Shaping a minibinder against the nucleoid-associated protein KY440_08315

Our target was KY440_08315, a nucleoid-associated protein from Actinomycetota, with this sequence: MQQLMKQAQKMQQQLAQAQEQLAATEVSGTAGGGLVTATVTGSGEVLAVKIDPKAVDPDDVESLEDLVVAAIRDAASNAQELQQTTMGPLAGGLGGLGLPGM

The site brought together two largely helical stretches, one from each end of the target chain. Both offered leucines, methionines and alanines, bordered by glutamines, and the second ran into a glycine-rich tail.

The starting minibinder had 78 residues and three helices: SDDDDDERRQAEFRAILERARVFLEFIEREARDPHDRRVARRAIRALDELEDIVEDNPRLTIVQFLEIALDKLIPAFQ

Backbone model:
């Protein structure tokens, strides 16, 4: 049982390091074939939205709003994939916590 | 697709918790040291709480899952 606690504490340190890495990493998403690009952190914080002027029609603002939402959702999905790739091995280790000699 | 991703993560979290449960239940029943059995029992209670949190939060991220899991398990080991 002392080994389980040490392994869990090491995993907590590894989680904290991975979270710092995710917060420092930028992930993008797009909509409208690249007309709108959103940038988020690996932790999901929205940093920027870039809109190509070709996407702007003053008589149809609703389409632009839809593209912005779609780009942010795409960026958020890509950030979740990065979180999964980064954290998956650590999460798998949780299920095997303390299994030396099992 | 977003619902499929949530369901896949939920299944992964449940599988992780089940593997940990199997090991801890073995220790609770078979360890010769009574201290190890008591620690295992506390950790199993933490797993019960985690299972409820996973069930109640279908959009739980892997980061949130790991944070909560370790916050509950580390105290149970001590």
């Amino acid at each position: 049982m002392q080994q389980l606690m040490k392994q869990a504490q090491k995993m907590q340190q590894q989680l904290a390091q991975a979270q710092e890495q995710l917060a420092a990493t930028e992930v993008s998403g797009t909509a409208g074939g690249g007309l709108v690009t959103a940038t988020v952190t690996g932790s999901g914080e929205v940093l920027a939205v870039k809109i190509d002027p070709k996407a702007v029609d003053p008589d149809d603002v609703e389409s632009l709003e839809d593209l912005v939402v779609a780009a942010i959702r795409d960026a958020a999905s890509n950030a979740q994939e990065l979180q999964q790739t980064t954290m998956g091995p650590l999460a798998g280790g949780l299920g095997g916590l303390g299994l030396p000699g099992m | 697709s977003d619902d499929d991703d949530d369901e896949r993560r939920q299944a992964e979290f449940r599988a992780i918790l089940e593997r940990a449960r199997v090991f801890l239940e073995f220790i609770e029943r078979e360890a010769r040291d009574p201290h190890d059995r008591r620690v295992a029992r506390r950790a199993i209670r933490a797993l019960d709480e985690l299972e409820d949190i996973v069930e109640d939060n279908p959009r739980l991220t892997i980061v949130q899952f790991l944070e909560i899991a370790l916050d509950k398990l580390i105290p149970a080991f001590q």

None of these binders was ever made or assayed, so every structure and binding effect here was a prediction. A script chose the edits, and each variant was built on, and compared with, the best design so far, which I'll call the reference.

At the start, the binder's third helix laid a row of hydrophobic side chains, from Ile62 to Phe77, across the site. Its first helix followed the target's tail and made hydrogen bonds to target Gln80 and Gln84, while its second helix touched target Met1.

The first variant changed Leu66 to His and Phe77 to Leu, both on the binder's third helix, and was predicted to impair binding. His66 still met target Leu15 and Met87 but lost Leu90 and Ala91, and Leu77 fell short of target Ala8. A polar ring may have suited that greasy patch poorly, although either edit could have been responsible.

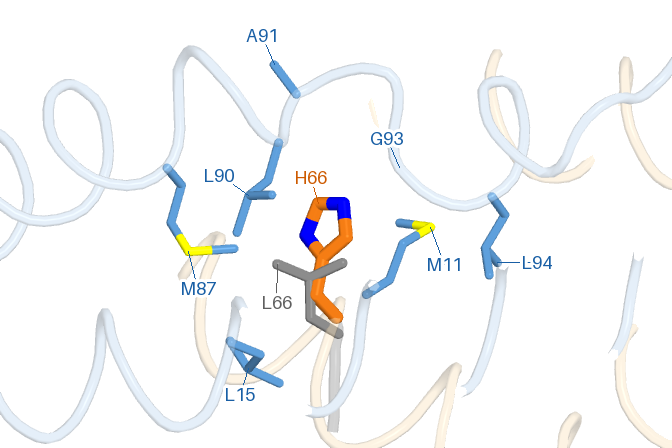
Binder Leu66 to His is shown near target Leu15, Met87, Leu90 and Ala91, with the old side chain gray, the new one orange and target residues blue. Here and below, any dashes link polar atoms that lie close in one sampled model; the text counts only contacts that most of the models share.

Next came Leu66 to Val with Gln78 to Ala, and predicted affinity increased. Val66 kept target Leu15, Met87, Leu90 and Ala91 and added Leu94, which binder Ala69 and Leu70 now reached too. Perhaps the shorter side chain let the helices settle closer. At the binder's tip, Ala78 gave up most of the contact with target Met5, and elsewhere binder Glu67 lost its hydrogen bond to target Gln19. Both edits went into the reference.

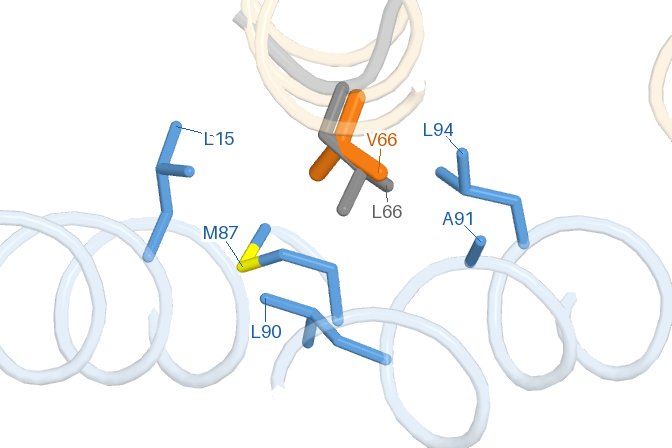
Binder Leu66 to Val is shown among target Leu15, Met87, Leu90, Ala91 and Leu94.

Changing Glu28 to Leu and Phe77 to Met was expected to reduce affinity. Position 28, on the binder's first helix, had no lasting contact with the target either way. The ring of Phe77, however, had spanned target Leu4, Met5, Ala8 and Leu97, and methionine retained only Leu4. A thin, flexible chain probably could not replace that broad surface.

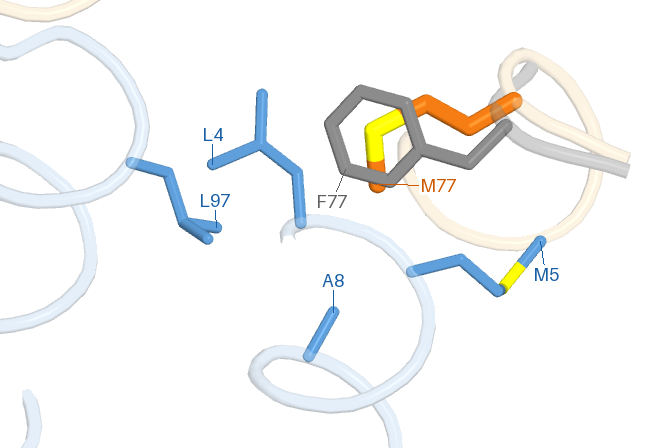
Binder Phe77 to Met appears beside target Leu4, Met5, Ala8 and Leu97.

Phe23 to Gln, paired with Ala69 to Ile, was predicted to be harmful. On the first helix, Gln23 kept target Leu97 and traded Gly98 and Pro100 for Leu99. On the third, Ile69 met target Leu94, just as alanine had. Binder Ile62 and Val63 also lost target Ala91 and Gln19, respectively. The cost may have come from placing an amide among leucines, or from extra bulk shifting the fit.

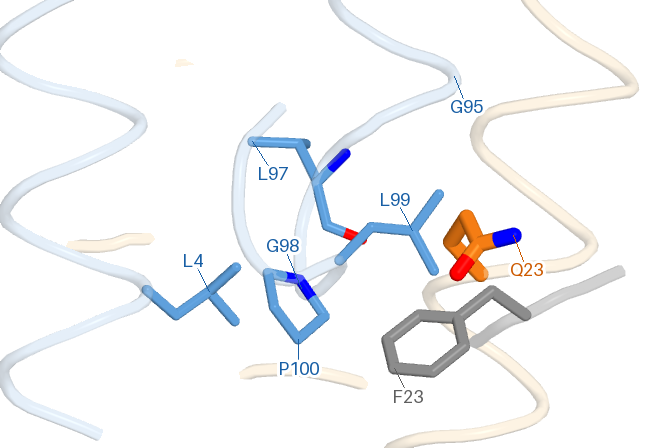
Binder Phe23 to Gln is drawn with target Leu97, Gly98, Leu99 and Pro100.

With Val39 to Ile and Phe65 to Leu, predicted affinity decreased. The larger residue on the second helix found nothing beyond its existing partner, target Met1. On the third helix, Leu65 lost the ring's contact with target Leu94, while binder Val66 and Leu70 came away from target Leu15. That suggested looser packing at the center of the interface.

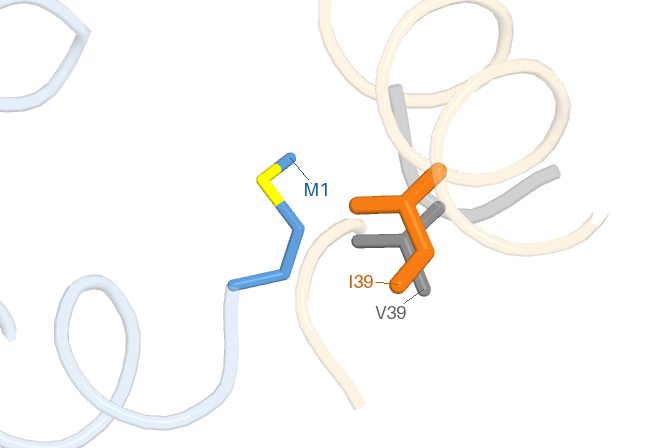
Binder Val39 to Ile appears next to target Met1.

The variant carrying Phe23 to Leu and Asp71 to Asn was predicted to improve binding. Leu23 stayed against target Leu97 and exchanged Gly98 and Pro100 for Gly96 and Met102. On the third helix, Asp71 had lacked a steady partner, whereas Asn71 made a hydrogen bond to target Gln12. An amide can donate as well as accept such bonds, making it a plausible match for glutamine, though the credit could not be divided between the edits. This became the reference.

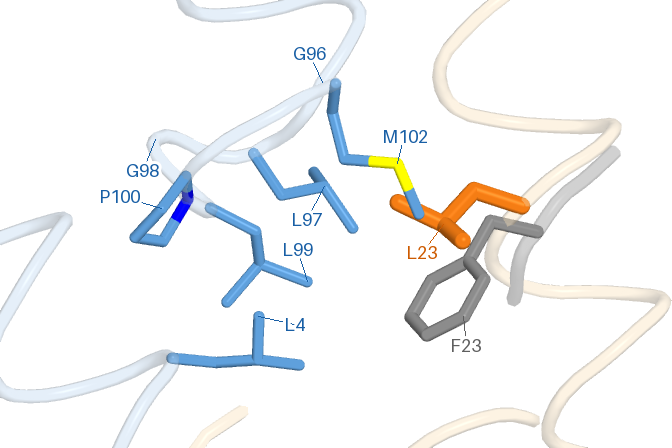
Binder Phe23 to Leu is shown with target Gly96, Leu97, Gly98, Pro100 and Met102.

Then came Phe65 to Trp and Leu70 to Val, which were expected to reduce affinity sharply. Where phenylalanine had by now only grazed target Leu94, tryptophan rested against both it and Ala91. But Val70 kept only target Gln12 and Leu15, losing Met11 and Leu94, and binder Glu12 lost its hydrogen bond to target Gln84. Leucine's reach at position 70 may have been needed to bridge the two target helices.

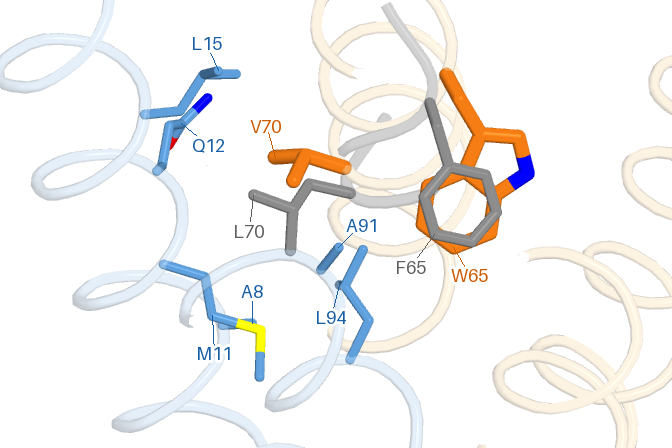
Binder Leu70 to Val and Phe65 to Trp are drawn with target Met11, Gln12, Leu15, Ala91 and Leu94.

Val63 to Thr with Phe77 to Leu was predicted to be harmless, leaving affinity about the same. Near the start of the third helix, threonine's hydroxyl turned a packing contact with target Gln83 into a hydrogen bond, keeping Met87 but dropping Gln19. Leu77 again held target Leu4 and Met5 without Ala8. Either both edits were tolerated or their effects cancelled, and the reference stayed as it was.

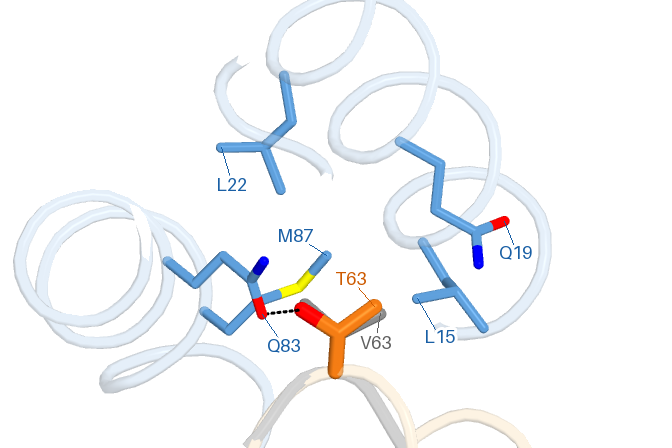
Binder Val63 to Thr appears among target Gln19, Gln83 and Met87.

Predicted affinity decreased after the next edits, Ile27 to Val and Val63 to Ile. On the first helix, Ile27 had brushed target Met1 and Leu4, and valine brushed only Met1. Ile63 kept target Gln19, Gln83 and Met87 and even added Leu22. The contacts did not explain this result, a reminder that touching more of a target need not mean fitting it better.

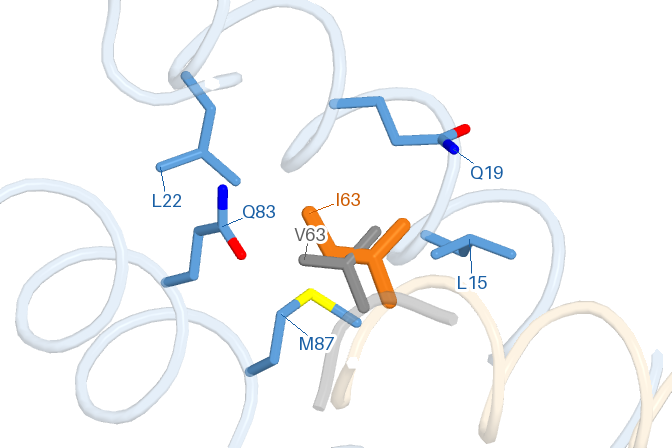
Binder Val63 to Ile is shown with target Gln19, Leu22, Gln83 and Met87.

Another variant took Ile16 to Val and Val66 to Leu, and was predicted to impair binding severely. Shortening position 16 on the first helix lost target Ala91 and Gly92, leaving Leu94. Lengthening position 66 removed its contact with target Leu94, and binder Leu70 lost that residue too. This mirrored the earlier move to valine and supported a compact side chain at 66, although the loss at 16 could have mattered as much.

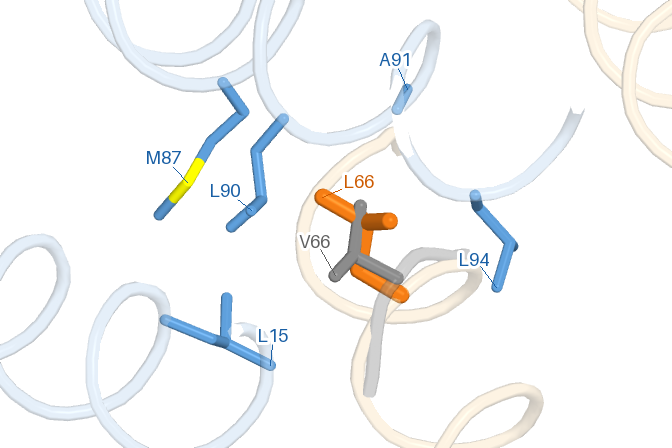
Binder Val66 to Leu is drawn among target Leu15, Met87, Leu90, Ala91 and Leu94.

Leu24 to Val together with Leu70 to Met was predicted to be harmful. On the first helix, valine scarcely reached target Leu97, where leucine had been well seated. Met70 preserved all of leucine's partners and added target Leu90, but binder Val63 lost target Gln19 and Met87. The shortened contact with the tail and the disturbance along the third helix were both plausible causes.

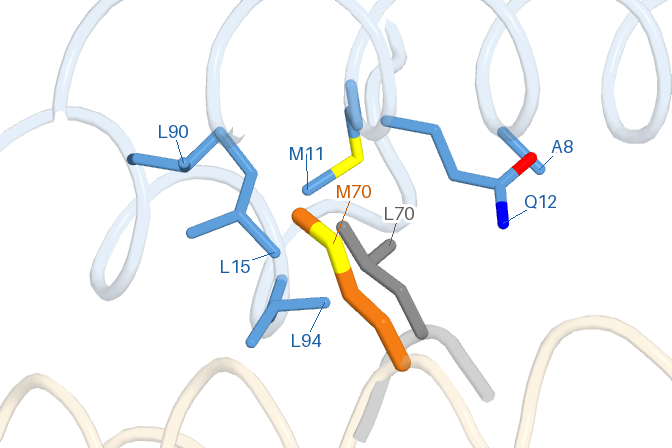
Binder Leu70 to Met appears with target Met11, Gln12, Leu15, Leu90 and Leu94.

For Asp36 to Glu and Ile74 to Pro, predicted affinity decreased greatly. Both acids at position 36, on the second helix, lay against target Met1. Ile74 had covered target Met5, Ala8 and Gln12, while proline kept just Ala8. Proline also lacks the backbone hydrogen that a helix uses for bonding, so it was the likelier culprit, possibly distorting the third helix as well as removing packing.

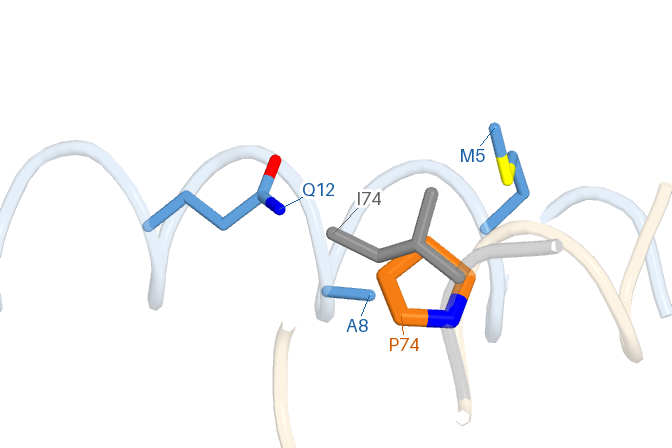
Binder Ile74 to Pro is shown beside target Met5, Ala8 and Gln12.

On the binder's first helix, Arg9 to Glu and Arg19 to Lys were expected to reduce affinity. Arg9 had been only loosely in touch with target Gln80 and Gln84 in this reference, and Glu9 skimmed Gln84 alone. Lys19 sat against target Gly95, as arginine had. Such small differences offered no clear explanation, though the charge reversal at position 9 might have contributed.

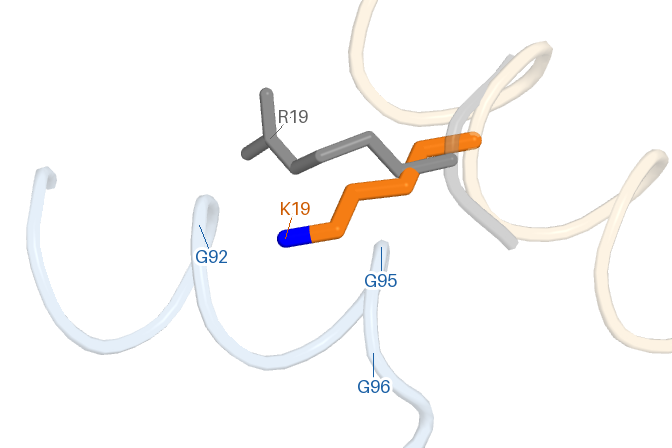
Binder Arg19 to Lys is drawn near target Gly92, Gly95 and Gly96.

Combining Arg9 to Tyr with Phe65 to Asp was predicted to be very harmful. The old residues had made only glancing contacts, Phe65 with target Leu94, and the variant could not be placed reliably on the target, so its new contacts were unknown. One possibility was that a charge amid the third helix's hydrophobic residues upset the interface or the binder's own fold.

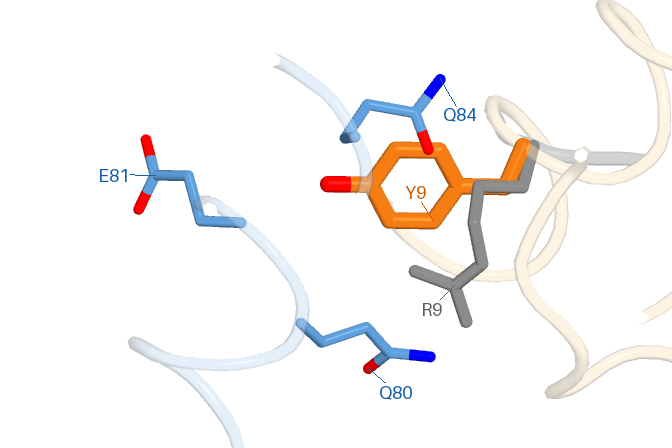
Binder Arg9 to Tyr is shown near target Gln80, Glu81 and Gln84, with the variant overlaid on the earlier design's pose.

The edits Asp5 to Thr and Asn71 to Thr were predicted to impair binding. Position 5, early in the binder's first helix, had no stable partner before or after. Thr71 lost the hydrogen bond to target Gln12, presumably because its hydroxyl could not reach as far as the amide, and binder Val66 lost target Leu94. This fitted a useful role for Asn71 without proving one.

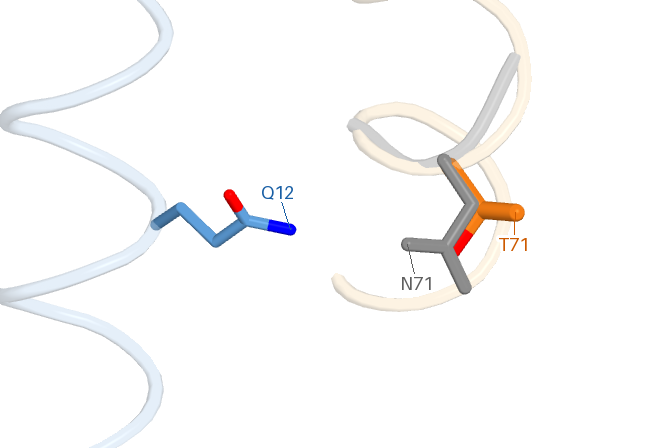
Binder Asn71 to Thr appears beside target Gln12.

With Arg9 to Val and Phe77 to His, affinity was expected to fall steeply. Position 9 remained on the fringe, near target Gln84. His77, though, held none of phenylalanine's contacts with target Leu4, Met5 and Ala8, and binder Leu23 lost target Leu97 and Met102. A ring alone was apparently not enough at 77; the patch seemed to call for a hydrophobic surface.

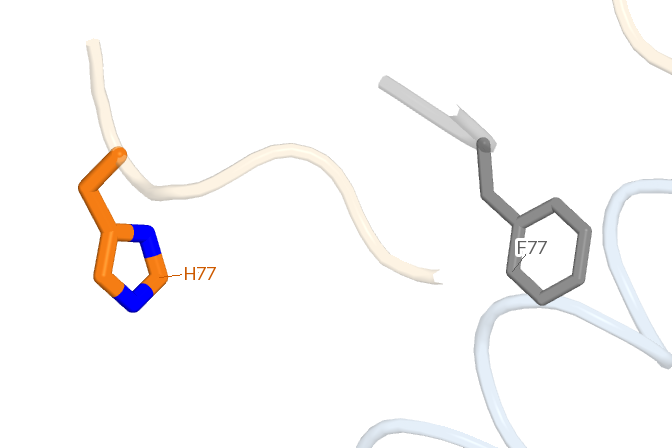
Binder Phe77 to His is shown with the old binder overlaid on the new pose and no target residue near enough to draw.

Next, Glu12 to Phe and Ala20 to Ser altered the first helix, and predicted affinity decreased. Phe12 traded a hydrogen bond with target Gln84 for contact with Ala91. Ala20 had nestled against target Gly95 and Leu97, with a backbone-to-backbone hydrogen bond to Gly95; serine bonded to the backbone of target Leu94 instead. Binder Leu23 and Leu24 both lost target Leu97, suggesting that the tail had shifted to a less favorable position.

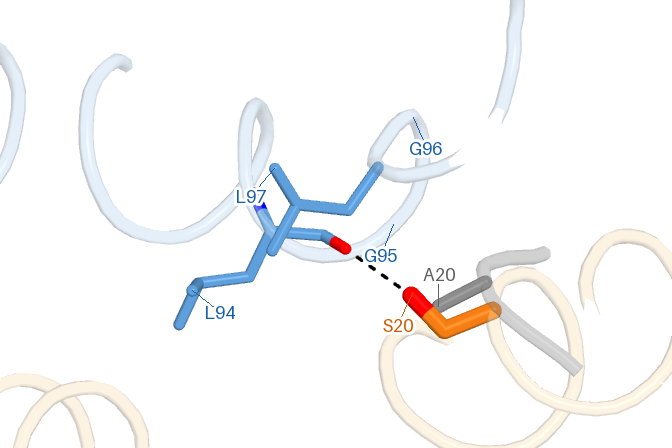
Binder Ala20 to Ser is drawn with target Leu94, Gly95, Gly96 and Leu97.

Leu24 to Phe, along with Glu51 to Leu, was expected to enhance affinity. Leu24 had touched only target Leu97, whereas the ring also reached Leu4 and Gly98, linking both ends of the target chain. Binder Phe65 gained target Ala91 and Leu94, and binder Leu23 swapped target Leu97 and Met102 for Leu99. Position 51, on the second helix, stayed out of the interface, so Phe24 was the more obvious explanation, though it was never tried alone. Both edits joined the reference.

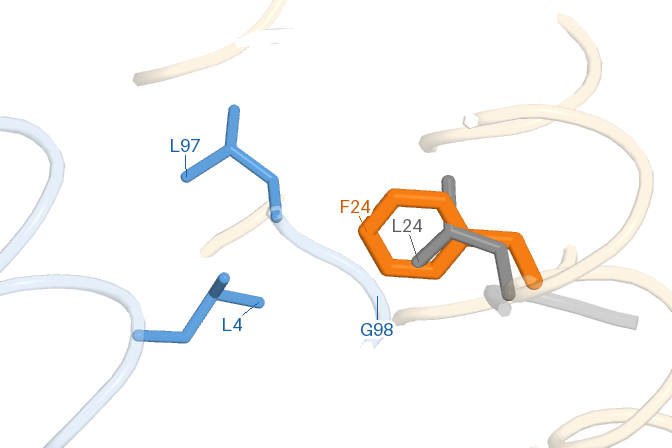
Binder Leu24 to Phe appears among target Leu4, Leu97 and Gly98.

The pair Glu7 to Arg and Phe77 to Met was predicted to impair binding. Neither residue at position 7, on the first helix, engaged the target steadily. Phe77 had rested on target Leu4, Ala8 and Leu97, while methionine merely brushed Leu4, Met5 and Ala8, echoing its earlier loss of coverage. Binder Arg9 also lost a hydrogen bond to target Gln80, and the reference was retained.

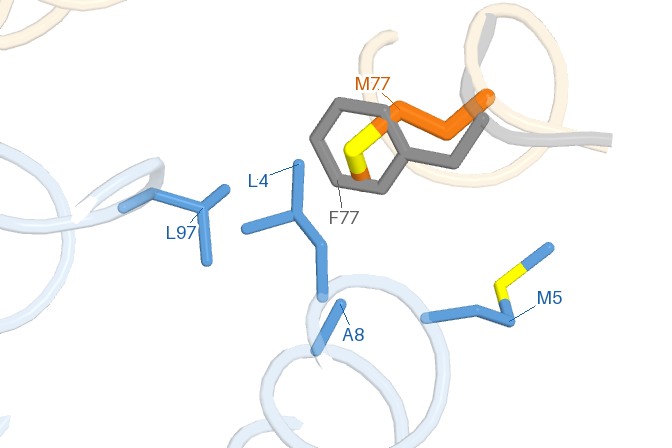
Binder Phe77 to Met is drawn near target Leu4, Met5, Ala8 and Leu97.

The best design therefore carried Phe23 to Leu, Leu24 to Phe, Glu51 to Leu, Leu66 to Val, Asp71 to Asn and Gln78 to Ala. It was predicted to bind far better than the starting design, and its interface was modelled with confidence. Its sequence was: SDDDDDERRQAEFRAILERARVLFEFIEREARDPHDRRVARRAIRALDELLDIVEDNPRLTIVQFVEIALNKLIPAFA

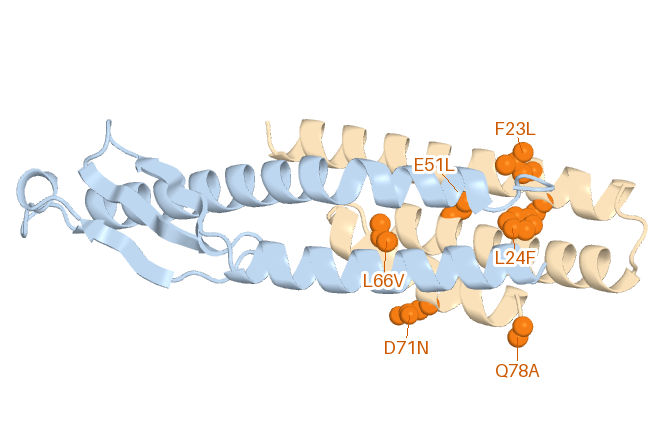
The whole final complex is shown with the target pale blue, the binder pale orange and side chains that differ from the start as orange spheres.

So what did this target want from a binder? Because the edits came in pairs, each preference was an inference. The predictions favored a hydrophobic ridge on the binder's third helix, with Ile62 and Val63 against target Met87, a compact valine at 66, phenylalanine at 65, leucine at 70 and isoleucine at 74. They favored a broad hydrophobic residue at binder position 77, where phenylalanine covered most and leucine was tolerated in one pairing. Along the target's tail, they favored binder Ile16, a small Ala20, Leu23 and an aromatic Phe24. At the edges, they favored polar partners, with binder Arg9, Glu12 and Asn71 bonding in at least some models to target Gln80, Gln84 and Gln12, respectively.

The predictions went against variants with polar or charged side chains at binder positions 20, 23, 65, 66 or 77, methionine at 70 or 77, or proline at 74. They also disfavored those that shortened positions 16, 24 or 70, or enlarged 63, 66 or 69. Overall, they favored hydrophobic side chains sized to their particular patch, bordered by hydrogen bonds to the target's glutamines.